We began with a nanobody positioned against a plasmid stabilization protein from Xanthomonadaceae. All structures and binding effects here were computed, not measured.

The target sequence: MRVYWPPSAHAKPLEIQAYLKEHVPAMAKAVTVALARRALELGHSPAMGRALPRYAPAEVRELLERPYRLIYRVTPTQVDILTVLHYRQLMPSDLTDLQTLSAFGLV

The starting nanobody: QVQLVESGGGLVQAGGSLRLSCAASGSIPRKNLMGWYRQAPGKQRELVATIASDGRAKYADSVKGRFTISRDNAKNTVYLQMNSLKPEDTAVYYCRHFAVVRGDILSYWGQGTQVTVSS

This is the structural model for those sequences.
Amino acid sequence: MRVYWPPSAHAKPLEIQAYLKEHVPAMAKAVTVALARRALELGHSPAMGRALPRYAPAEVRELLERPYRLIYRVTPTQVDILTVLHYRQLMPSDLTDLQTLSAFGLV
Amino acid sequence: QVQLVESGGGLVQAGGSLRLSCAASGSIPRKNLMGWYRQAPGKQRELVATIASDGRAKYADSVKGRFTISRDNAKNTVYLQMNSLKPEDTAVYYCRHFAVVRGDILSYWGQGTQVTVSS
């Protein structure tokens, strides 16, 4: 199954890497590589992440890569990466807000 | 902590134009979104347009080409220029402010302004 990174979602690992290069440089590349590898796994196993029933009927899931999580939507034809969040960040209350905030890079 | 004051609504004939304003005040985070939603009688509230603090904007399909959202960051004000108005644009228009601060999603609504488009 195709894994799609919209531009706003693709920017999130780059933002994380830039932050880590400045504050914890030893981790910067490893975290970005790990996030990319975890996302590729979703192409083979789209259901491997934990379902987020708040967004039903849309199938939205989270896949852990500590301290981050990939937030993604499973559609009949592909996996869409919505964003990458730190585990402490709160999730938007509904799908419309999730889509709006992620499209503009706020989540 | 963020207050929103809307203005510019009113009655207008089909084909006419209106400009809505929404002034934000209070503790306004640098990275934020502002936008317009509308709710017609008996219908669910819908997103009309959104604009980020960096100026990127998105529109609902029903208003593309007719409505333009803009913002003046110095005044913390967002505008909705509504051209070629149709009776189906009749609704209460609400301003909304989003920000993410320390992992929290902060969201505020204005009280709304009525737009009525007569045929």

Numbering runs sequentially along each chain, without an antibody scheme, and edits always refer to the nanobody.

The nanobody sat on the target's C-terminal stretch. Its L33, in CDR1, joined T50, A52, R56 and K58 of CDR2 around target F104, while its K31 and R56 hydrogen-bonded to the backbone of target G105 and F104, respectively. In CDR3, R96 formed a salt bridge with target D97, F98 lay against target D97 and L101, and V100 met target L106. Further along that loop, G103 made a backbone-to-backbone hydrogen bond with target L90, and I105 rested on target P92 and L101.

Each candidate was built on, and compared with, the best design so far, which we'll call the parent sequence.

## Candidate 1

With N32S/F98W, predicted binding was weaker. Binder N32 had only grazed target L106, whereas F98 had lain against target D97 and L101. Tryptophan's larger ring may have crowded that patch, but the candidate could not be placed reliably, and either edit could have been responsible.

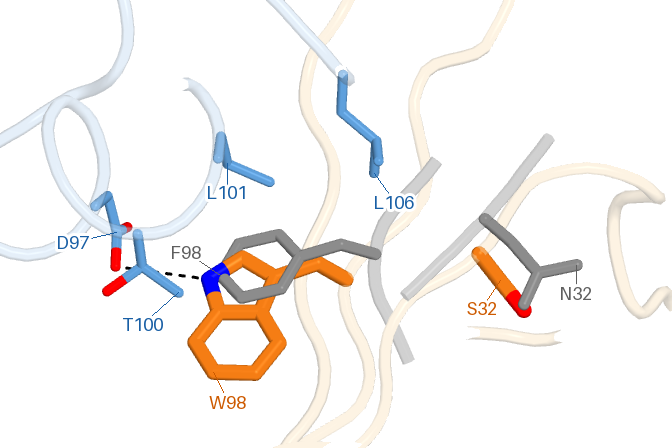
F98W and N32S near target D97, T100, L101 and L106, with old side chains in gray, new ones in orange and target residues in blue. Throughout, dashed lines are the polar contacts of just the one model drawn; the text counts only contacts that most of the models share.

## Candidate 2

N32I/R56Y/R96Q brought a large predicted loss, leaving no dependable pose. Glutamine gave up the positive charge that had paired with target D97, and tyrosine replaced an arginine that had both leaned on target F104 and bonded to its backbone. Either change was plausibly costly.

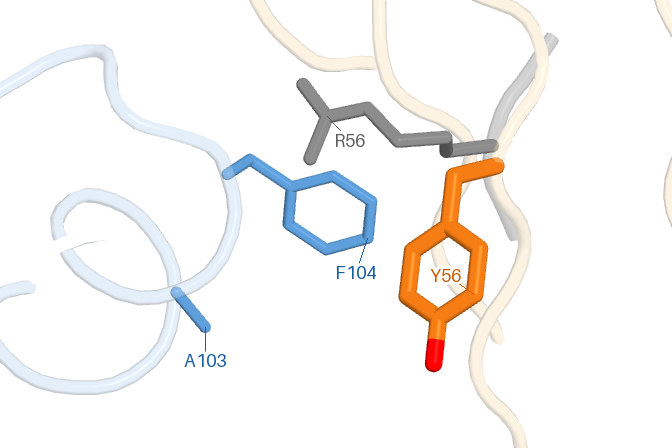
R56Y, overlaid on the earlier design's pose, beside target A103 and F104.

## Candidate 3

N32D/R96E/G103A was far less likely to bind, by the model, and its position was uncertain. In the old arrangement, glutamate would have faced target D97, turning attraction into repulsion. Alanine could in principle have kept the backbone bond to target L90, so the charge reversal seemed the likelier cause.

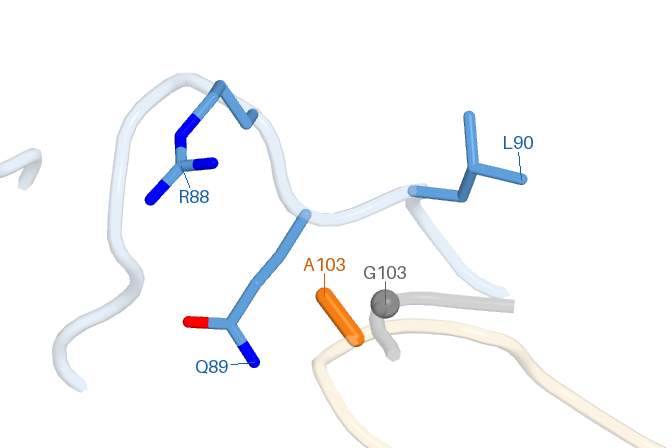
G103A, overlaid on the earlier design's pose, beside target R88, Q89 and L90.

## Candidate 4

For L33W/F98Y, predicted binding was much weaker. Both edits enlarged side chains already in contact, L33 with target F104 and F98 with target D97 and L101. There may have been too little room, though no trustworthy structure emerged to confirm it.

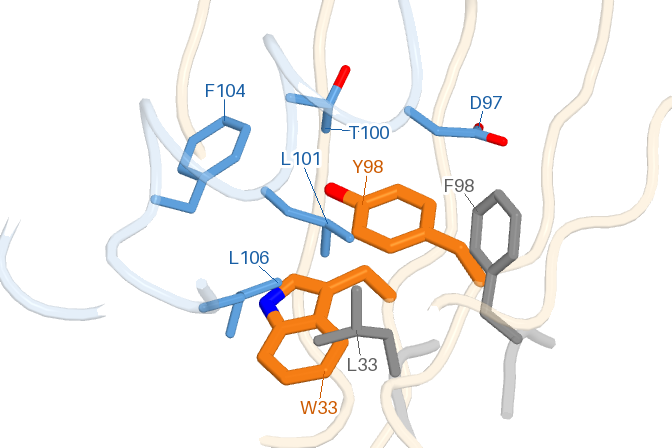
L33W and F98Y with target D97, T100, L101, F104 and L106.

## Candidate 5

A52G/G103P gave a predicted gain and became the parent sequence. Proline kept the backbone bond to target L90 and added a backbone hydrogen bond to target Q89. Because its ring restricts the backbone, it may have held CDR3 in a suitable shape. Glycine at 52, meanwhile, gave up most of alanine's contact with target F104.

Other residues adjusted too. Binder I105 gained contact with target M91, binder R56 moved its hydrogen bond from the backbone of target F104 to that of target A103, and binder R102 came close to another positive charge, target K12. The gain belonged to the two edits together.

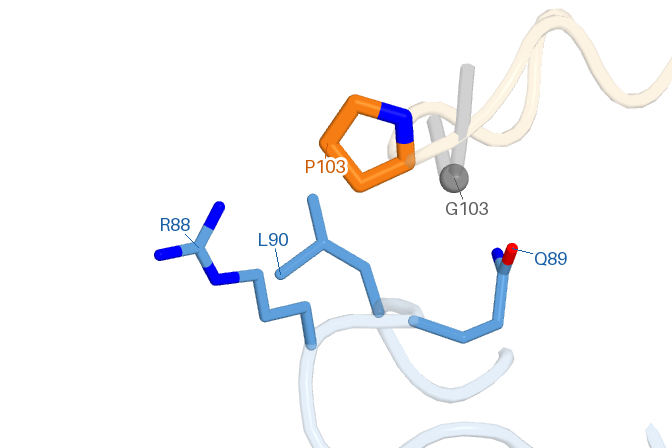
G103P beside target R88, Q89 and L90.

## Candidate 6

K31N/L33I/F98Q produced a large predicted loss. In the parent sequence, K31 had rested on target L106, L33 on target T100 and F104, and F98 on target D97 and L101. Three points of contact changed at once, and without a reliable pose the cause stayed unresolved.

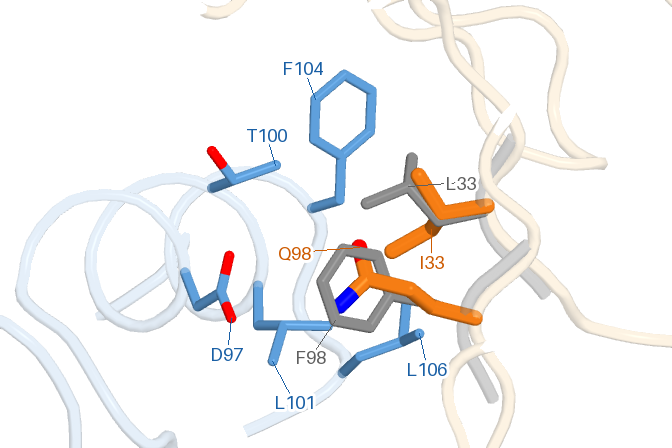
L33I and F98Q, overlaid on the earlier design's pose, with target D97, T100, L101, F104 and L106.

## Candidate 7

After N32T/I51D/K58R, predicted binding was far weaker, with no clear placement. Binder N32 and I51 had scarcely reached the target, and arginine preserved the charge of K58, which had lain against target F104. The isoleucine at this point in a nanobody usually faces inward, so aspartate may have unsettled CDR2 by burying a charge.

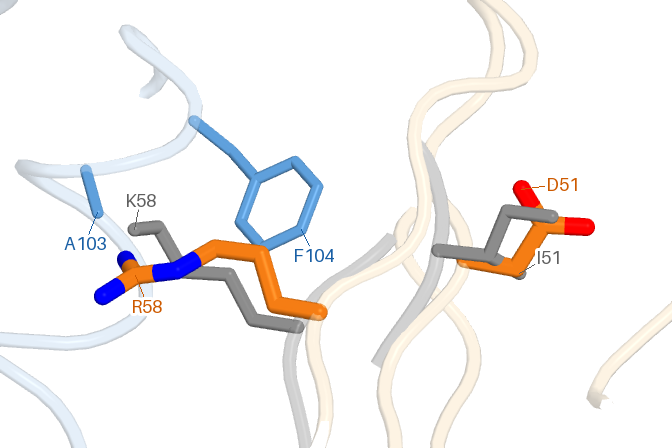
K58R and I51D near target A103 and F104.

## Candidate 8

By the model, R56W/R96Y was much less likely to bind. Two flexible, charged arginines became rigid aromatics. One had bonded to the backbone of target A103 and lain along target F104, and the other had paired with target D97. The new contacts were uncertain, but tyrosine could not have supplied that salt bridge.

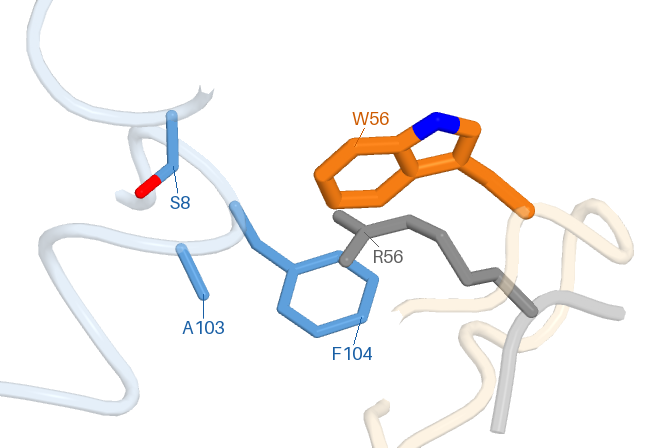
R56W with target S8, A103 and F104.

## Candidate 9

R56I/R96E led to a large predicted loss and an unreliable pose. Isoleucine's side chain could not hydrogen-bond to target A103, and glutamate again brought a negative charge to the position facing target D97. This suggested that at least one of the arginines mattered.

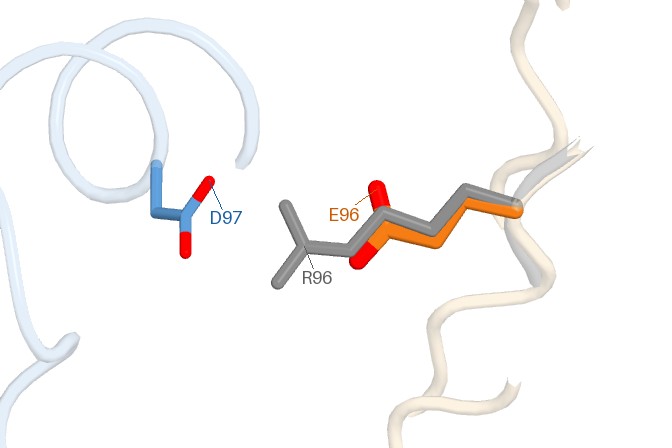
R96E, overlaid on the earlier design's pose, with target D97.

## Candidate 10

R102G/P103G weakened predicted binding. Removing the arginine ended its close approach to target K12, but glycine at 103 only skimmed target Q89 and L90, where proline had made hydrogen bonds. Binder I105 also lost contact with target M91. Two adjacent glycines probably left the loop too flexible.

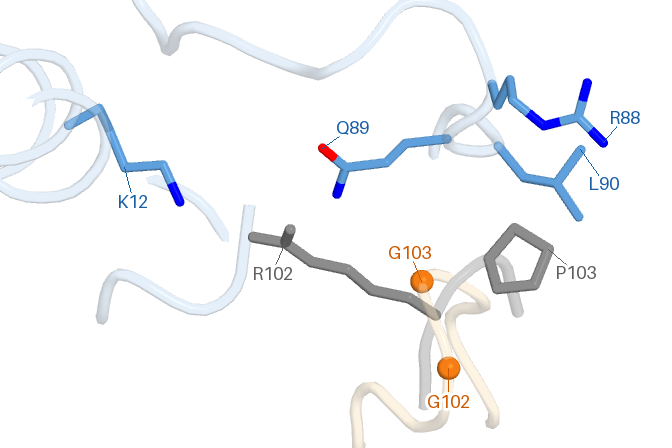
R102G and P103G with target K12, R88, Q89 and L90.

## Candidate 11

T50S/D104Q left predicted binding about the same, so the parent sequence stayed. Serine met target F104 as threonine had, suggesting the extra methyl group was dispensable. Binder position 104 remained at the fringe of target Q89 and L90.

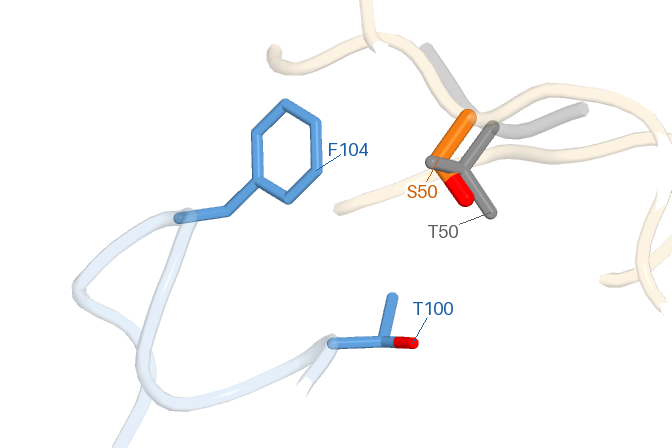
T50S beside target T100 and F104.

## Candidate 12

K31N/I51F/R96H made predicted binding much weaker, and the pose was indeterminate. Histidine is shorter than arginine and mostly neutral, so it was probably a poor partner for target D97. Shortening K31 beside target L106, or enlarging I51, could also have contributed.

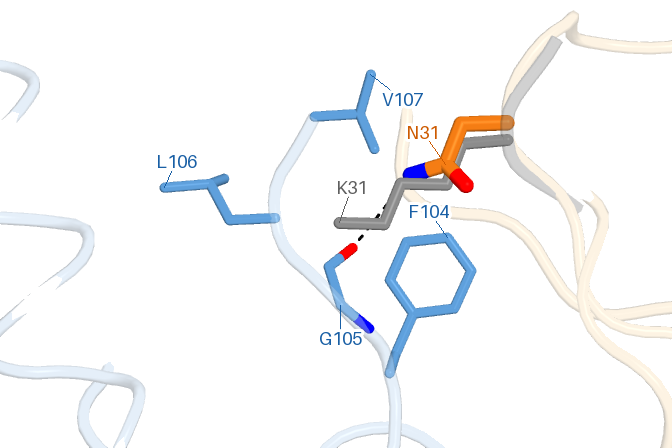
K31N near target F104, G105, L106 and V107.

## Candidate 13

S53R/F98Q was more likely to bind, by the model, and both edits were carried forward. Neither serine nor arginine at 53 made a lasting target contact. Glutamine at 98 stayed against target L101 and hydrogen-bonded to target D97, which phenylalanine had merely rested on. A slim side chain with a polar tip seemed to suit this partly oily, partly charged patch, although its effect was not separated from that of S53R.

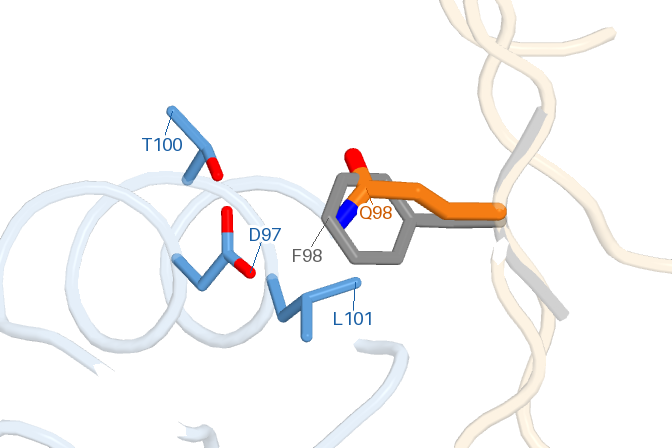
F98Q with target D97, T100 and L101.

## Candidate 14

With K31N/L33I/D104N, predicted binding was stronger, giving a new parent sequence. Isoleucine sat against target L101, F104 and L106, just as leucine had. Binder positions 31 and 104 stayed peripheral, and binder T50 picked up contact with target T100. These small shifts did not clearly explain the gain.

Recall that K31N/L33I/F98Q had brought a large predicted loss in candidate 6. All three edits were now present, with only S53R and D104N added. Their effect evidently depended on the surrounding sequence.

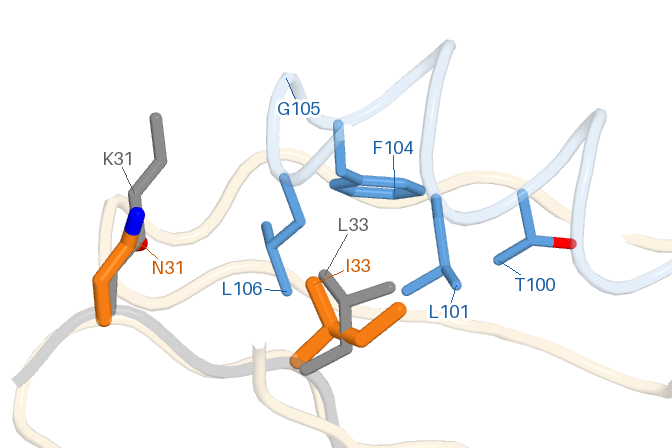
L33I and K31N with target T100, L101, F104, G105 and L106.

## Candidate 15

I33Y/V100F resulted in a large predicted loss. Binder I33 had fitted among target L101, F104 and L106, with V100 also against target L106. No convincing pose remained, but as in candidate 4, bulky rings may have overfilled a space suited to smaller side chains.

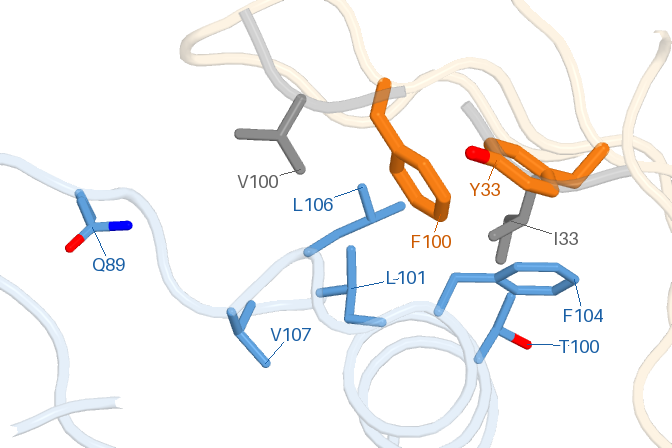
I33Y and V100F among target residues including L101, F104 and L106.

## Candidate 16

K58Y/R102Q made little difference to predicted binding and was not kept. Lysine at 58 had touched target A103 and F104, and tyrosine retained the second contact, which may have been enough. Binder position 102 only brushed target Q89, before and after.

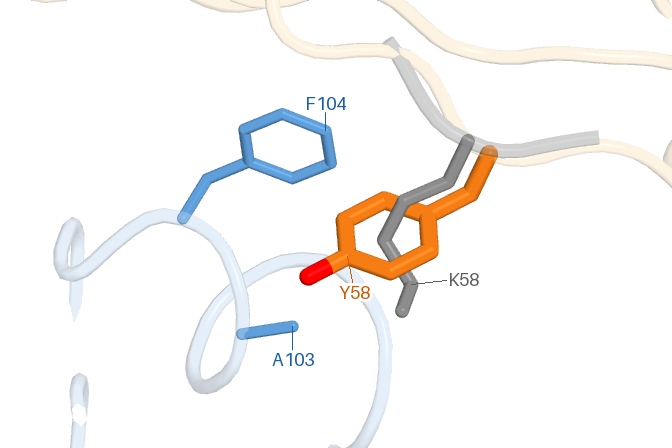
K58Y beside target A103 and F104.

## What the predictions favored

The best design was candidate 14, with far stronger predicted binding than the start. It carried K31N/L33I/A52G/S53R/F98Q/G103P/D104N, and its confidently modelled interface also included framework residue L47 against target T96.

Its sequence: QVQLVESGGGLVQAGGSLRLSCAASGSIPRNNIMGWYRQAPGKQRELVATIGRDGRAKYADSVKGRFTISRDNAKNTVYLQMNSLKPEDTAVYYCRHQAVVRPNILSYWGQGTQVTVSS

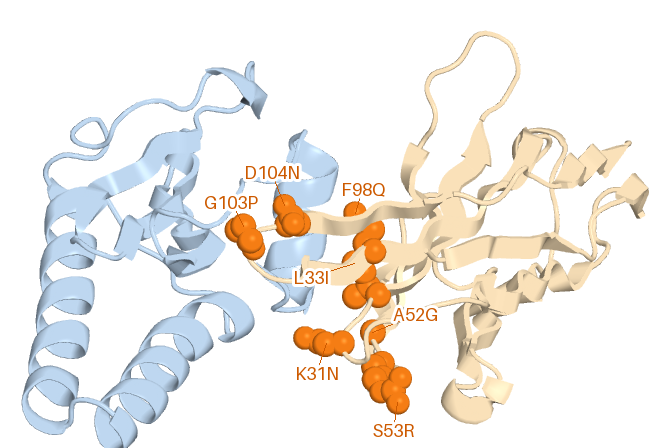
The whole final complex, with the target in pale blue, the binder in pale orange and side chains that differ from the start as orange spheres.

So what did this target want from a binder? Because the edits always came in groups, the preferences are inferred. At the hydrophobic patch of target L101, F104 and L106, the predictions favored compact aliphatic side chains: isoleucine or leucine at binder 33 and valine at 100. Binder T50, R56 and K58 surrounded target F104, with R56 also bonding to the neighboring backbone, while serine at 50 and tyrosine at 58 were tolerated.

Opposite target D97, they favored a positive arginine at binder 96 and, in the final sequence context, a hydrogen-bonding glutamine at 98. Along target Q89 to P92, they favored proline at binder 103 for backbone hydrogen bonding, with I105 providing hydrophobic contact.

The changes to avoid, by these predictions, were bulky aromatics at binder 33 and 100, rings larger than phenylalanine at 98, and paired glycines at 102 and 103. Edits at N32, I51 and R56 also appeared only in predicted losses. Above all, the predictions favored keeping R96 opposite target D97, since every candidate that replaced it suffered a large predicted loss.